# Antibody side chains against a Lolliginicoccus thiamine-binding protein

The target was thiamine-binding protein from Lolliginicoccus, possibly a single domain of it: MLIAFSVAPSGGAPDDSMSDAVAAAVKVVRESGLPSRTDAMFTTIEGEWDECMAVVKQACDAVGEFGPRVSLVLKADIRPGHHGEIEGKVARVEARLEQR

The starting antibody Fv, numbered sequentially along each chain: VH: EVQLQESGPSLVKPSQTLSLTCSVTGDSVTRGLWSWIRKFPGNKLEYMGYIEEDGSTYYHPSLKSRISITRDTSKNQYYLQLNSVTTEDTATYYCASTGLRVWGAGTTVTVSS VL: DIVLTQSPATLSVTPGDSVSLSCRASQSVYELLHWYQQKSHESPRLLIKYASLRASGIPSRFSGSGSGTDFTLSINSVETEDFGMYFCQQNKSDPRTFGGGTKLEIK

Here is the predicted structure of the unmutated complex.
Amino acid sequence: MLIAFSVAPSGGAPDDSMSDAVAAAVKVVRESGLPSRTDAMFTTIEGEWDECMAVVKQACDAVGEFGPRVSLVLKADIRPGHHGEIEGKVARVEARLEQR
Amino acid sequence: EVQLQESGPSLVKPSQTLSLTCSVTGDSVTRGLWSWIRKFPGNKLEYMGYIEEDGSTYYHPSLKSRISITRDTSKNQYYLQLNSVTTEDTATYYCASTGLRVWGAGTTVTVSS
Amino acid sequence: DIVLTQSPATLSVTPGDSVSLSCRASQSVYELLHWYQQKSHESPRLLIKYASLRASGIPSRFSGSGSGTDFTLSINSVETEDFGMYFCQQNKSDPRTFGGGTKLEIK
């Protein structure tokens, strides 16, 4: 499955702790070893349900050290038996754009 | 299919520098997190440090003055340097992939006169 | 540093027995606790990730549980191939640390 998520501390940090919180979450994802991609708004991971959700929870816990609340937005694309979807979805979109 | 293999000397004299190479196949050292771990006589494991995707490093505080972890992305290798070794650095040295999911075979290094 | 204390240090059993190995952390590691097996003359092998998730190819007789500071590795009906060293490892904080290990040996 694919999970795209964004996690941040809530309550408007008075300094640059937002950037540190996001970096802590991205580090959790990178240490998981799951196929992943981080863009300006979202981090996408690919894996089995339980492992993906464990990684998201650990990212939330890491962000929680930077503020009293944690805001999570998550979208999942659940496709049993599929893998390499991070790369495959981008390739499919690029192929369609080239057809135009 | 990720494979790691350590290489380097099996014997190093005290006060010299220990230099080890980890050769990686099936993945790129530019992705994820690449670690060095050692196992002392008596089965004690120590996480020595790691190199991240962006080239940033983390070192165990007890080793910070003596350790260096580097990489060569063109060879798909990463390296351990441990300066000023003593007999207490005698151990089996392992390289390991992100999350310690795959370990090399290990190389035993003895520090002795 | 987060200290991981494993107990017992040695566990002597007969094949077919069920066993539990303990790992206690000096402070919360959430679920960032992993278990490794190392047989004689082999490299460590990942068994359990995130306290409770079996790694790929690990037999179902292995299971993990716990969160925070108290963790357990369970082996239901030990087989002769299971004898060796077992280590817990935490990724919550740097320095990353290992437990002292539990040796599983034949009685």
């Amino acid at each position: 499955m694919l999970i795209a998520f964004s996690v941040a501390p809530s309550g408007g940090a008075p300094d640059d702790s937002m950037s540190d919180a996001v970096a802590a979450a991205v580090k959790v994802v990178r240490e998981s070893g799951l196929p992943s991609r981080t863009d300006a708004m979202f981090t996408t991971i690919e894996g089995e349900w339980d492992e993906c959700m464990a990684v998201v929870k650990q990212a939330c816990d890491a962000v929680g050290e930077f503020g009293p609340r944690v805001s999570l937005v998550l979208k999942a694309d659940i496709r049993p038996g599929h893998h390499g979807e991070i790369e495959g979805k981008v390739a499919r979109v690029e192929a369609r754009l080239e057809q135009r | 299919e990720v494979q790691l293999q350590e290489s380097g000397p099996s014997l190093v004299k005290p006060s010299q520098t220990l230099s080890l190479t980890c050769s990686v196949t099936g993945d790129s050292v530019t992705r994820g997190l690449w670690s060095w771990i050692r196992k002392f006589p008596g089965n004690k494991l120590e996480y020595m440090g790691y190199i991240e995707e962006d080239g940033s490093t983390y070192y165990h505080p007890s080793l910070k003055s003596r350790i260096s972890i580097t990489r060569d992305t063109s060879k798909n290798q990463y390296y351990l340097q441990l300066n000023s070794v003593t007999t207490e650095d005698t151990a089996t040295y392992y390289c390991a992939s992100t999350g310690l999911r795959v370990w090399g075979a290990g190389t035993t290094v003895t520090v002795s006169s | 540093d987060i200290v991981l204390t494993q107990s017992p240090a040695t566990l002597s059993v007969t094949p077919g027995d069920s066993v539990s190995l303990s790992c206690r952390a000096s402070q919360s590691v959430y679920e960032l606790l992993h278990w490794y097996q190392q047989k004689s003359h082999e490299s460590p092998r990942l068994l359990i990730k995130y306290a409770s998730l079996r790694a790929s190819g690990i037999p179902s007789r292995f299971s993990g549980s716990g969160s925070g500071t108290d963790f357990t590795l369970s082996i239901n009906s030990v087989e002769t191939e299971d004898f060796g060293m077992y280590f817990c490892q935490q990724n919550k904080s740097d320095p990353r640390t290992f437990g002292g290990g539990t040796k599983l040996e034949i009685k």

All structures and binding outcomes here were predicted by computation, and none was measured.

## Heavy-chain E53D/T98L/G99S/R101K

Heavy-chain Glu53 formed a salt bridge with target Arg30, Thr98 lay against target Glu31 and Gly33, Gly99 grazed target Glu31, and Arg101 hydrogen-bonded to the target's Ser32 backbone. The variant was a far poorer predicted binder than the start, which remained the running best. It had no reliable pose. Shortened charged side chains or crowding by leucine and serine could have been responsible.

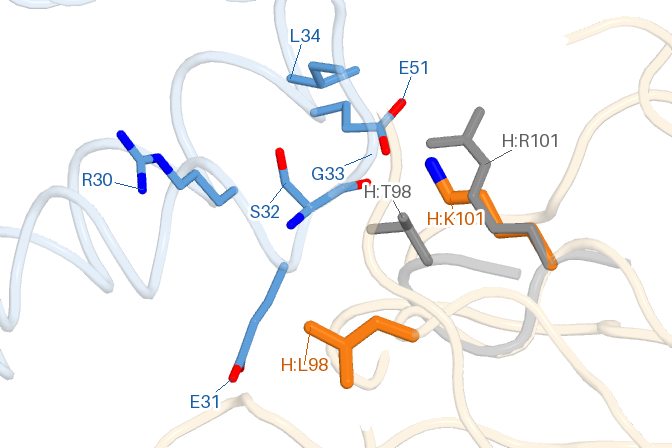
Heavy-chain T98L/R101K overlaid on the earlier pose near target Arg30 to Leu34 and Glu51, with old side chains gray, new ones orange and target residues blue. The close-ups each come from a single predicted structure, whose polar contacts are dashed; a bond that most other predictions lack is treated as absent in the text.

## Heavy-chain E52Y/R101S and light-chain E31K/R96G

Besides heavy-chain Arg101, these replacements involved heavy-chain Glu52, which brushed target Lys27, and two salt bridges: light-chain Glu31 to target Lys57, and light-chain Arg96 to target Glu31. The result was a poorer predicted binder, with no dependable placement. Putting lysine opposite target Lys57 may have turned attraction into repulsion, though that change was not isolated.

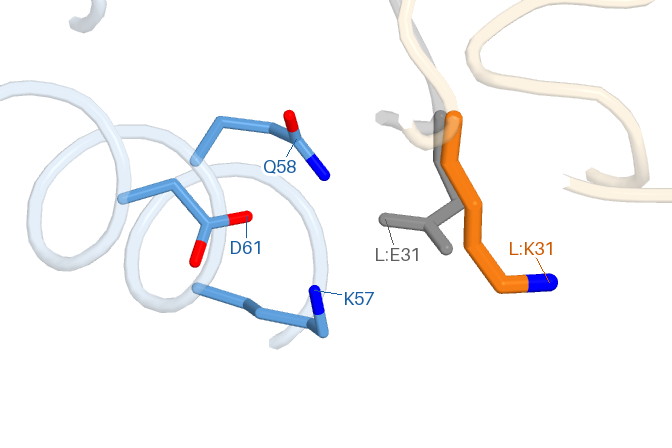
Light-chain E31K overlaid on the earlier pose beside target Lys57, Gln58 and Asp61.

## Light-chain E31L/K49A/Y50R/L53V

Light-chain Glu31 bonded to target Lys57 and Gln58, and framework Lys49 paired with target Glu51. Light-chain Tyr50 covered target Ala54, Val55 and Gln58, while Leu53 rested against target Asp50 and Glu51. This variant proved a much poorer predicted binder. No pose was convincing, plausibly because it gave up charge pairs and put arginine on a partly nonpolar helical patch.

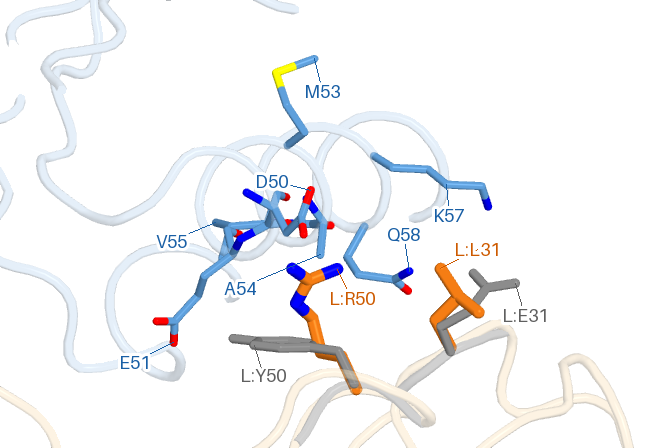
Light-chain Y50R/E31L overlaid on the earlier pose near target Ala54, Val55, Lys57 and Gln58.

## Heavy-chain L33F/E52D and light-chain K49Y/Y50F

Heavy-chain Leu33 leaned on target Glu31 and Glu52 skimmed target Lys27; light-chain Lys49 and Tyr50 met the helix running from target Glu51 to Gln58. Together the replacements gave a far poorer predicted binder without a settled pose. Added aromatic bulk or the loss of lysine's charge might have outweighed the more conservative changes.

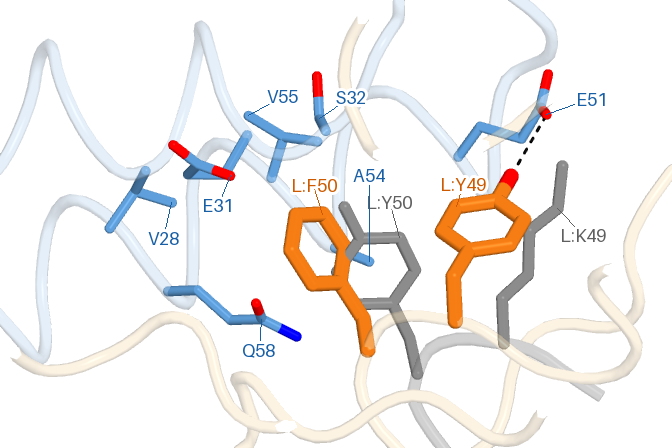
Light-chain Y50F/K49Y near target Glu31, Ser32, Glu51, Ala54, Val55 and Gln58.

## Heavy-chain G99L and light-chain R96S

Heavy-chain Gly99 only grazed target Glu31. Light-chain Arg96 formed a salt bridge with that glutamate but also lay near the like charge of target Lys27. The pair made a much poorer predicted binder, and its placement was uncertain. Leucine may not have fitted in glycine's space, and serine was probably too short to replace arginine's contact.

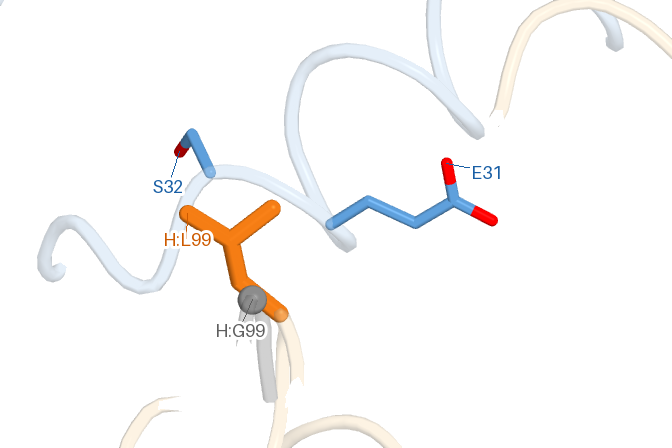
Heavy-chain G99L beside target Glu31 and Ser32.

## Light-chain R96Y

Light-chain Arg96, between the attraction of target Glu31 and the repulsion of target Lys27, was now replaced alone. The variant was a better predicted binder and became the running best. Tyr96 packed against and hydrogen-bonded to target Glu31, and heavy-chain Leu33 gained contact with target Arg30. A large neutral ring apparently kept hold of the glutamate while relieving the charge conflict.

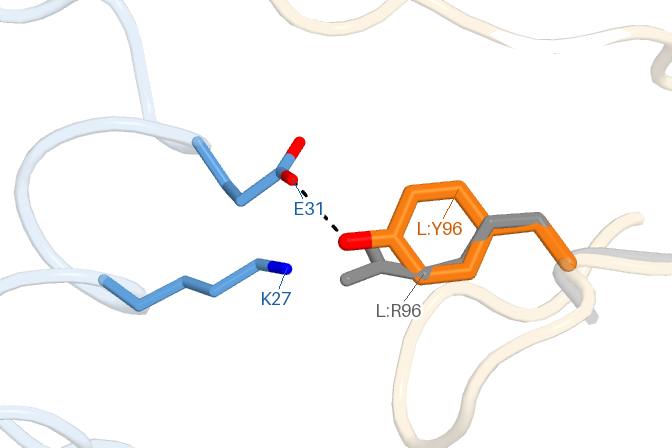
Light-chain R96Y with target Lys27 and Glu31.

## Heavy-chain T98S

Heavy-chain Thr98 sat against target Glu31 and Gly33, and serine removed its methyl group. This was about as good a predicted binder as the running best, which was retained. Ser98 touched target Arg30, Glu31 and Gly33 only lightly, and heavy-chain Leu33 lost its contact with Arg30. The methyl's packing seemed to contribute little overall.

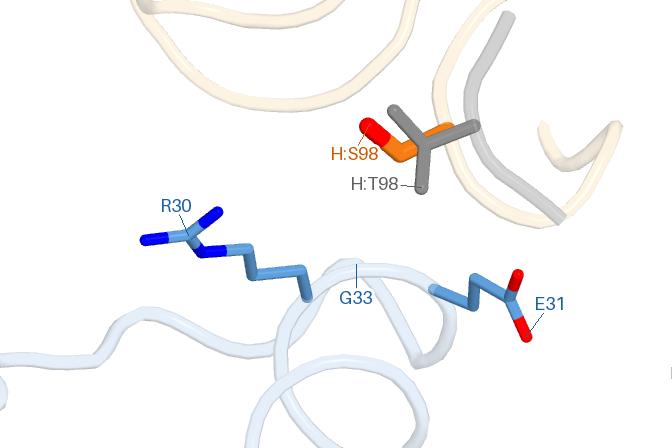
Heavy-chain T98S near target Arg30, Glu31 and Gly33.

## Light-chain N91S

Light-chain Asn91 made only glancing contact with target Glu31. Serine there produced a far poorer predicted binder with no trustworthy pose. So faint an original contact did not explain the size of the loss.

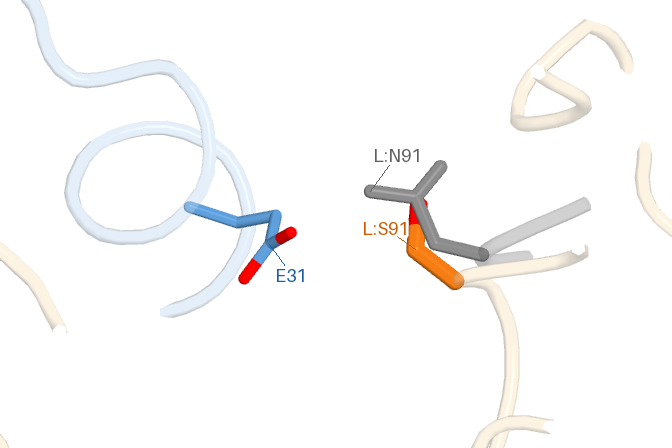
Light-chain N91S beside target Glu31.

## Heavy-chain L33I/G99K and light-chain E31R/K92R

Heavy-chain Leu33 lay against target Arg30 and Glu31, with Gly99 also near that glutamate. Light-chain Glu31 held target Lys57 and Gln58, and Lys92 paired with target Glu65. The combination was a far poorer predicted binder and could not be placed reliably. Arginine facing target Lys57 and a long side chain in place of glycine were both plausible liabilities.

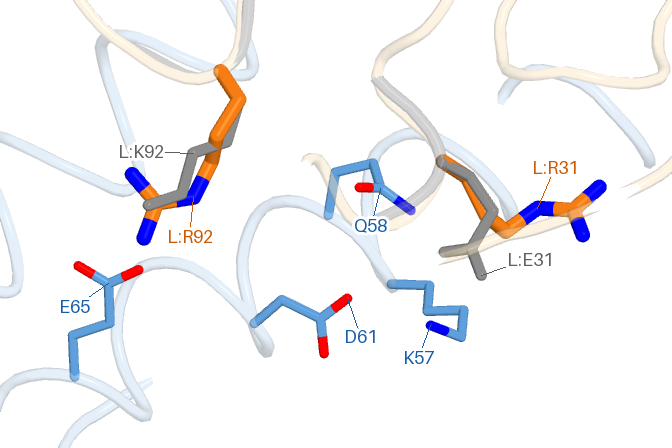
Light-chain E31R/K92R overlaid on the earlier pose near target Lys57, Gln58, Asp61 and Glu65.

## Light-chain E31Q

Light-chain Glu31 formed a salt bridge with target Lys57 and hydrogen bonds to target Gln58, while lying close to the like-charged target Asp61. Glutamine, similar in size but neutral, yielded a much poorer predicted binder. No clear pose remained. This isolated replacement suggested that the carboxylate's interactions were worth more than any repulsion from Asp61.

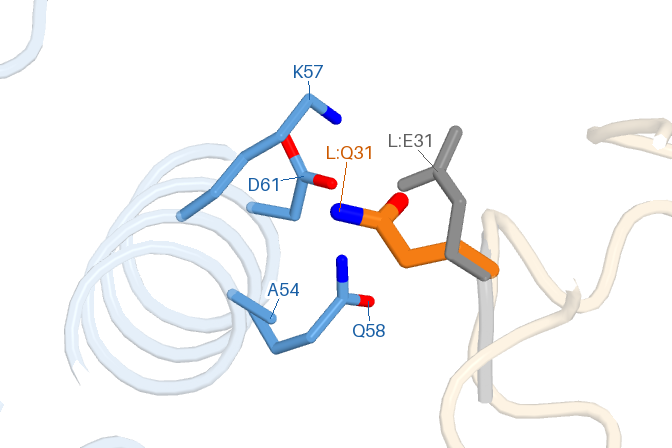
Light-chain E31Q overlaid on the earlier pose near target Ala54, Lys57, Gln58 and Asp61.

## Heavy-chain R31H/D54N and light-chain Y30R/N91S

Heavy-chain Arg31 and Asp54 had no persistent target contacts. Light-chain Tyr30 rested on target Asp61 and hydrogen-bonded to target Glu65, and Asn91 brushed target Glu31. A better predicted binder emerged, and all four replacements entered the running best.

Light-chain Arg30 lay along target Asp61, Ala62 and Glu65, forming a salt bridge with the last. Light-chain Ser91 still only brushed its neighbor, and neither new heavy-chain residue engaged the target. Some contacts lapsed, including heavy-chain Leu33 with target Arg30. A positive charge on the acidic patch was a plausible source of the gain, although it was not tested alone. N91S, damaging by itself, was tolerated in this company.

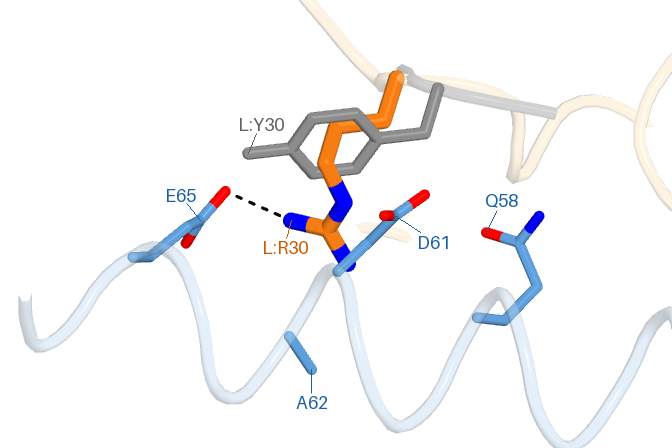
Light-chain Y30R with target Gln58, Asp61, Ala62 and Glu65.

## Heavy-chain R101Y and light-chain Y50S

Heavy-chain Arg101 now bonded to the target's Ser32 backbone, touched Gly33 and formed a salt bridge with Glu51. Light-chain Tyr50 still covered target Ala54, Val55 and Gln58. Replacing both left a far poorer predicted binder that lacked a credible pose. Losing either the arginine's polar contacts or the ring's broad surface could have accounted for it.

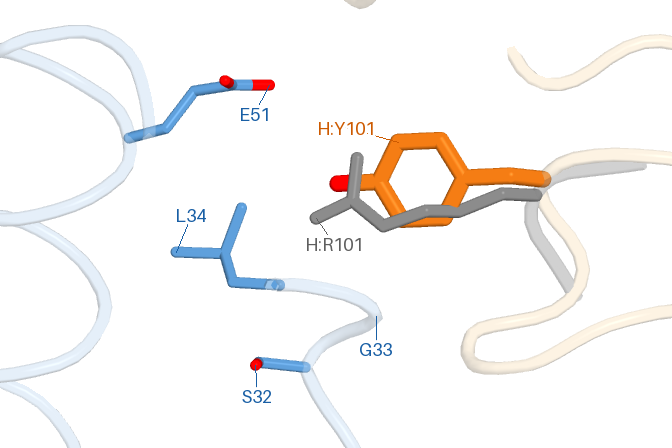
Heavy-chain R101Y overlaid on the earlier pose near target Ser32, Gly33, Leu34 and Glu51.

## Heavy-chain Y58V/T98S

Heavy-chain Tyr58 had no lasting target contact, while Thr98 lay against target Glu31 and Gly33. This variant was a better predicted binder and took over as the running best.

Val58 made no steady contact and Ser98 only light ones. Elsewhere in the heavy chain, Gly99 gained a backbone-to-backbone hydrogen bond with target Glu31, Leu33 regained target Arg30, and Tyr50 hydrogen-bonded to target Lys27. Heavy-chain Glu52 lost a salt bridge to target Arg30, and light-chain Tyr96 lost its hydrogen bond to target Glu31. The smaller residues may have let the interface resettle. T98S alone had been neutral in an earlier background, so neither replacement could be credited separately.

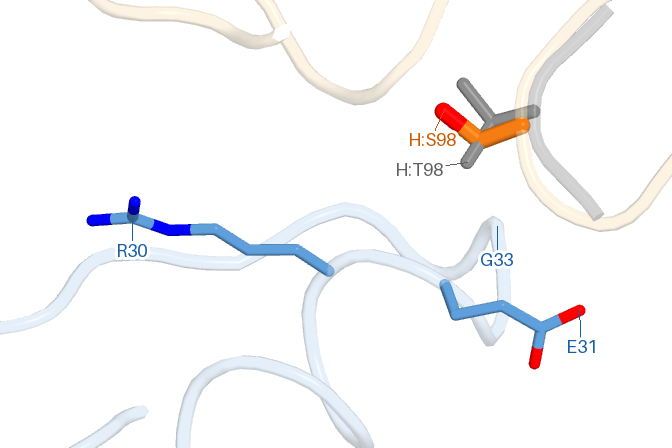
Heavy-chain T98S near target Arg30, Glu31 and Gly33.

## Heavy-chain L33I and light-chain E31D/L53D/S91E

Heavy-chain Leu33 contacted target Arg30 and Glu31. In the light chain, Glu31 held target Lys57 and Gln58, Leu53 met target Asp50 and Glu51, and Ser91 now packed against target Glu31. The outcome was a much poorer predicted binder with an unresolved pose. The new carboxylates at light-chain 53 and 91 would have faced acidic residues, making repulsion a likely contributor.

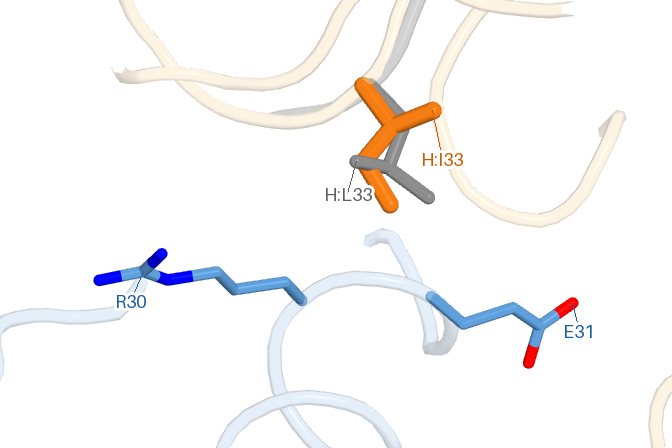
Heavy-chain L33I overlaid on the earlier pose beside target Arg30 and Glu31.

## Light-chain L53A/Y96H

Light-chain Leu53 rested on target Asp50 and Glu51, and Tyr96 on target Glu31. With both made smaller, the variant was a far poorer predicted binder. Ala53 kept the same partners, but His96 had no steady contact. Light-chain Tyr50 picked up target Ser32, while light-chain Lys49 lost a salt bridge it had acquired with target Glu31. Heavy-chain Tyr50 also lost target Lys27, and light-chain Arg30 lost target Asp61. Reduced packing may have loosened the wider interface.

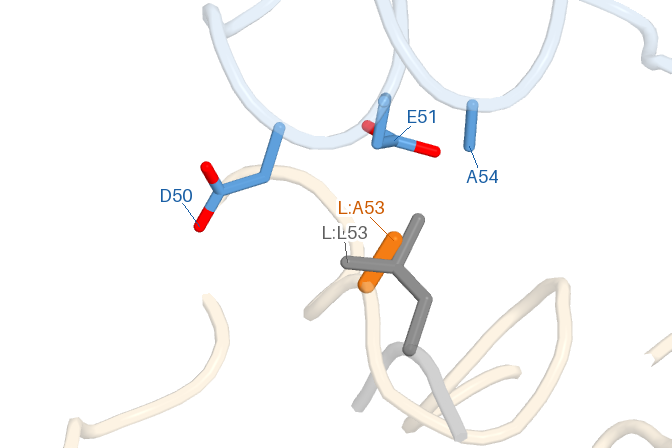
Light-chain L53A near target Asp50, Glu51 and Ala54.

## Heavy-chain Y50G/E53Y/R101S and light-chain Y96F

Heavy-chain Tyr50 bonded to target Lys27, Glu53 paired with target Arg30, and Arg101 engaged target Ser32, Gly33 and Glu51. Light-chain Tyr96 lay against target Glu31. These replacements also gave a much poorer predicted binder. Gly50 and Ser101 made no steady contacts, Tyr53 touched target Arg30 without a salt bridge, and Phe96 preserved its packing. Light-chain Lys49 switched from target Glu31 to Glu51. The lost heavy-chain polar contacts seemed the likeliest cause.

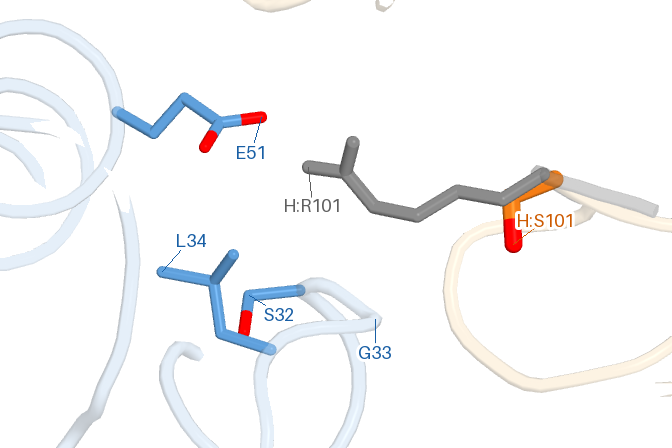
Heavy-chain R101S near target Ser32, Gly33, Leu34 and Glu51.

## Heavy-chain R101K and light-chain L32P/Y50H/L53P

Heavy-chain Arg101 spanned target Ser32, Gly33 and Glu51, while light-chain Leu32, Tyr50 and Leu53 lined the target helix from Asp50 to Gln58. The variant was a far poorer predicted binder, for which no pose was secure. Prolines could have distorted the light-chain loops, and lysine and histidine may have reproduced the original contacts imperfectly.

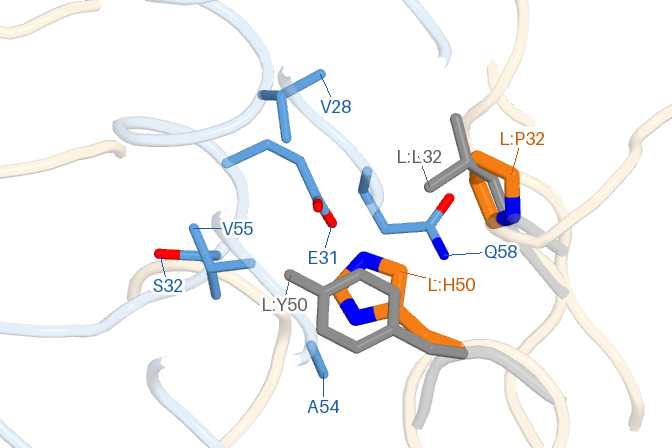
Light-chain Y50H/L32P overlaid on the earlier pose near target Glu31, Ser32, Ala54, Val55 and Gln58.

## What the predictions favored

The overall best design carried heavy-chain R31H/D54N/Y58V/T98S and light-chain Y30R/N91S/R96Y. It was a far better predicted binder than the start, with a moderately confident interface.

Its sequence was: VH: EVQLQESGPSLVKPSQTLSLTCSVTGDSVTHGLWSWIRKFPGNKLEYMGYIEENGSTVYHPSLKSRISITRDTSKNQYYLQLNSVTTEDTATYYCASSGLRVWGAGTTVTVSS VL: DIVLTQSPATLSVTPGDSVSLSCRASQSVRELLHWYQQKSHESPRLLIKYASLRASGIPSRFSGSGSGTDFTLSINSVETEDFGMYFCQQSKSDPYTFGGGTKLEIK

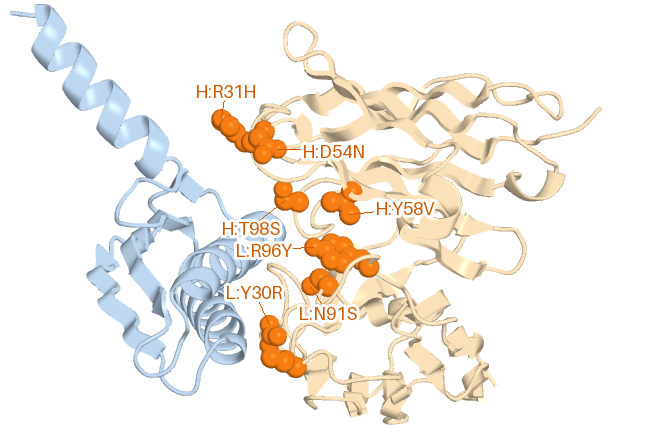
The final complex, with the target pale blue, the binder pale orange and side chains that differ from the start as orange spheres.

Along the target helix from Asp50 to Glu65, the predictions favored matched charges beside broad packing. Light-chain 31 needed glutamate opposite target Lys57 and Gln58, where even glutamine was costly. Light-chain Arg30 and Lys92 supplied positive charge to target Glu65, while light-chain Leu32, Tyr50 and Leu53 covered the helix surface.

Around target Lys27 to Gly33, they favored a large neutral ring at light-chain 96, packed against target Glu31. Heavy-chain Leu33 added packing, Gly99 a backbone hydrogen bond, and position 98 accepted serine or threonine. Heavy-chain Tyr50 and light-chain Asp94 met target Lys27, heavy-chain Glu53 paired with target Arg30, and light-chain Lys49 paired with target Glu31. Heavy-chain Arg101 linked target Ser32 to Glu51.

The predictions argued against positive charge facing target Lys27 or Lys57, new acids facing target Glu31, Asp50 or Glu51, side chains at heavy-chain 99, and replacement of heavy-chain Arg101 or light-chain Tyr50. Most of these cautions rested on combined replacements, so they were less certain than the preferences for light-chain Glu31 and Tyr96.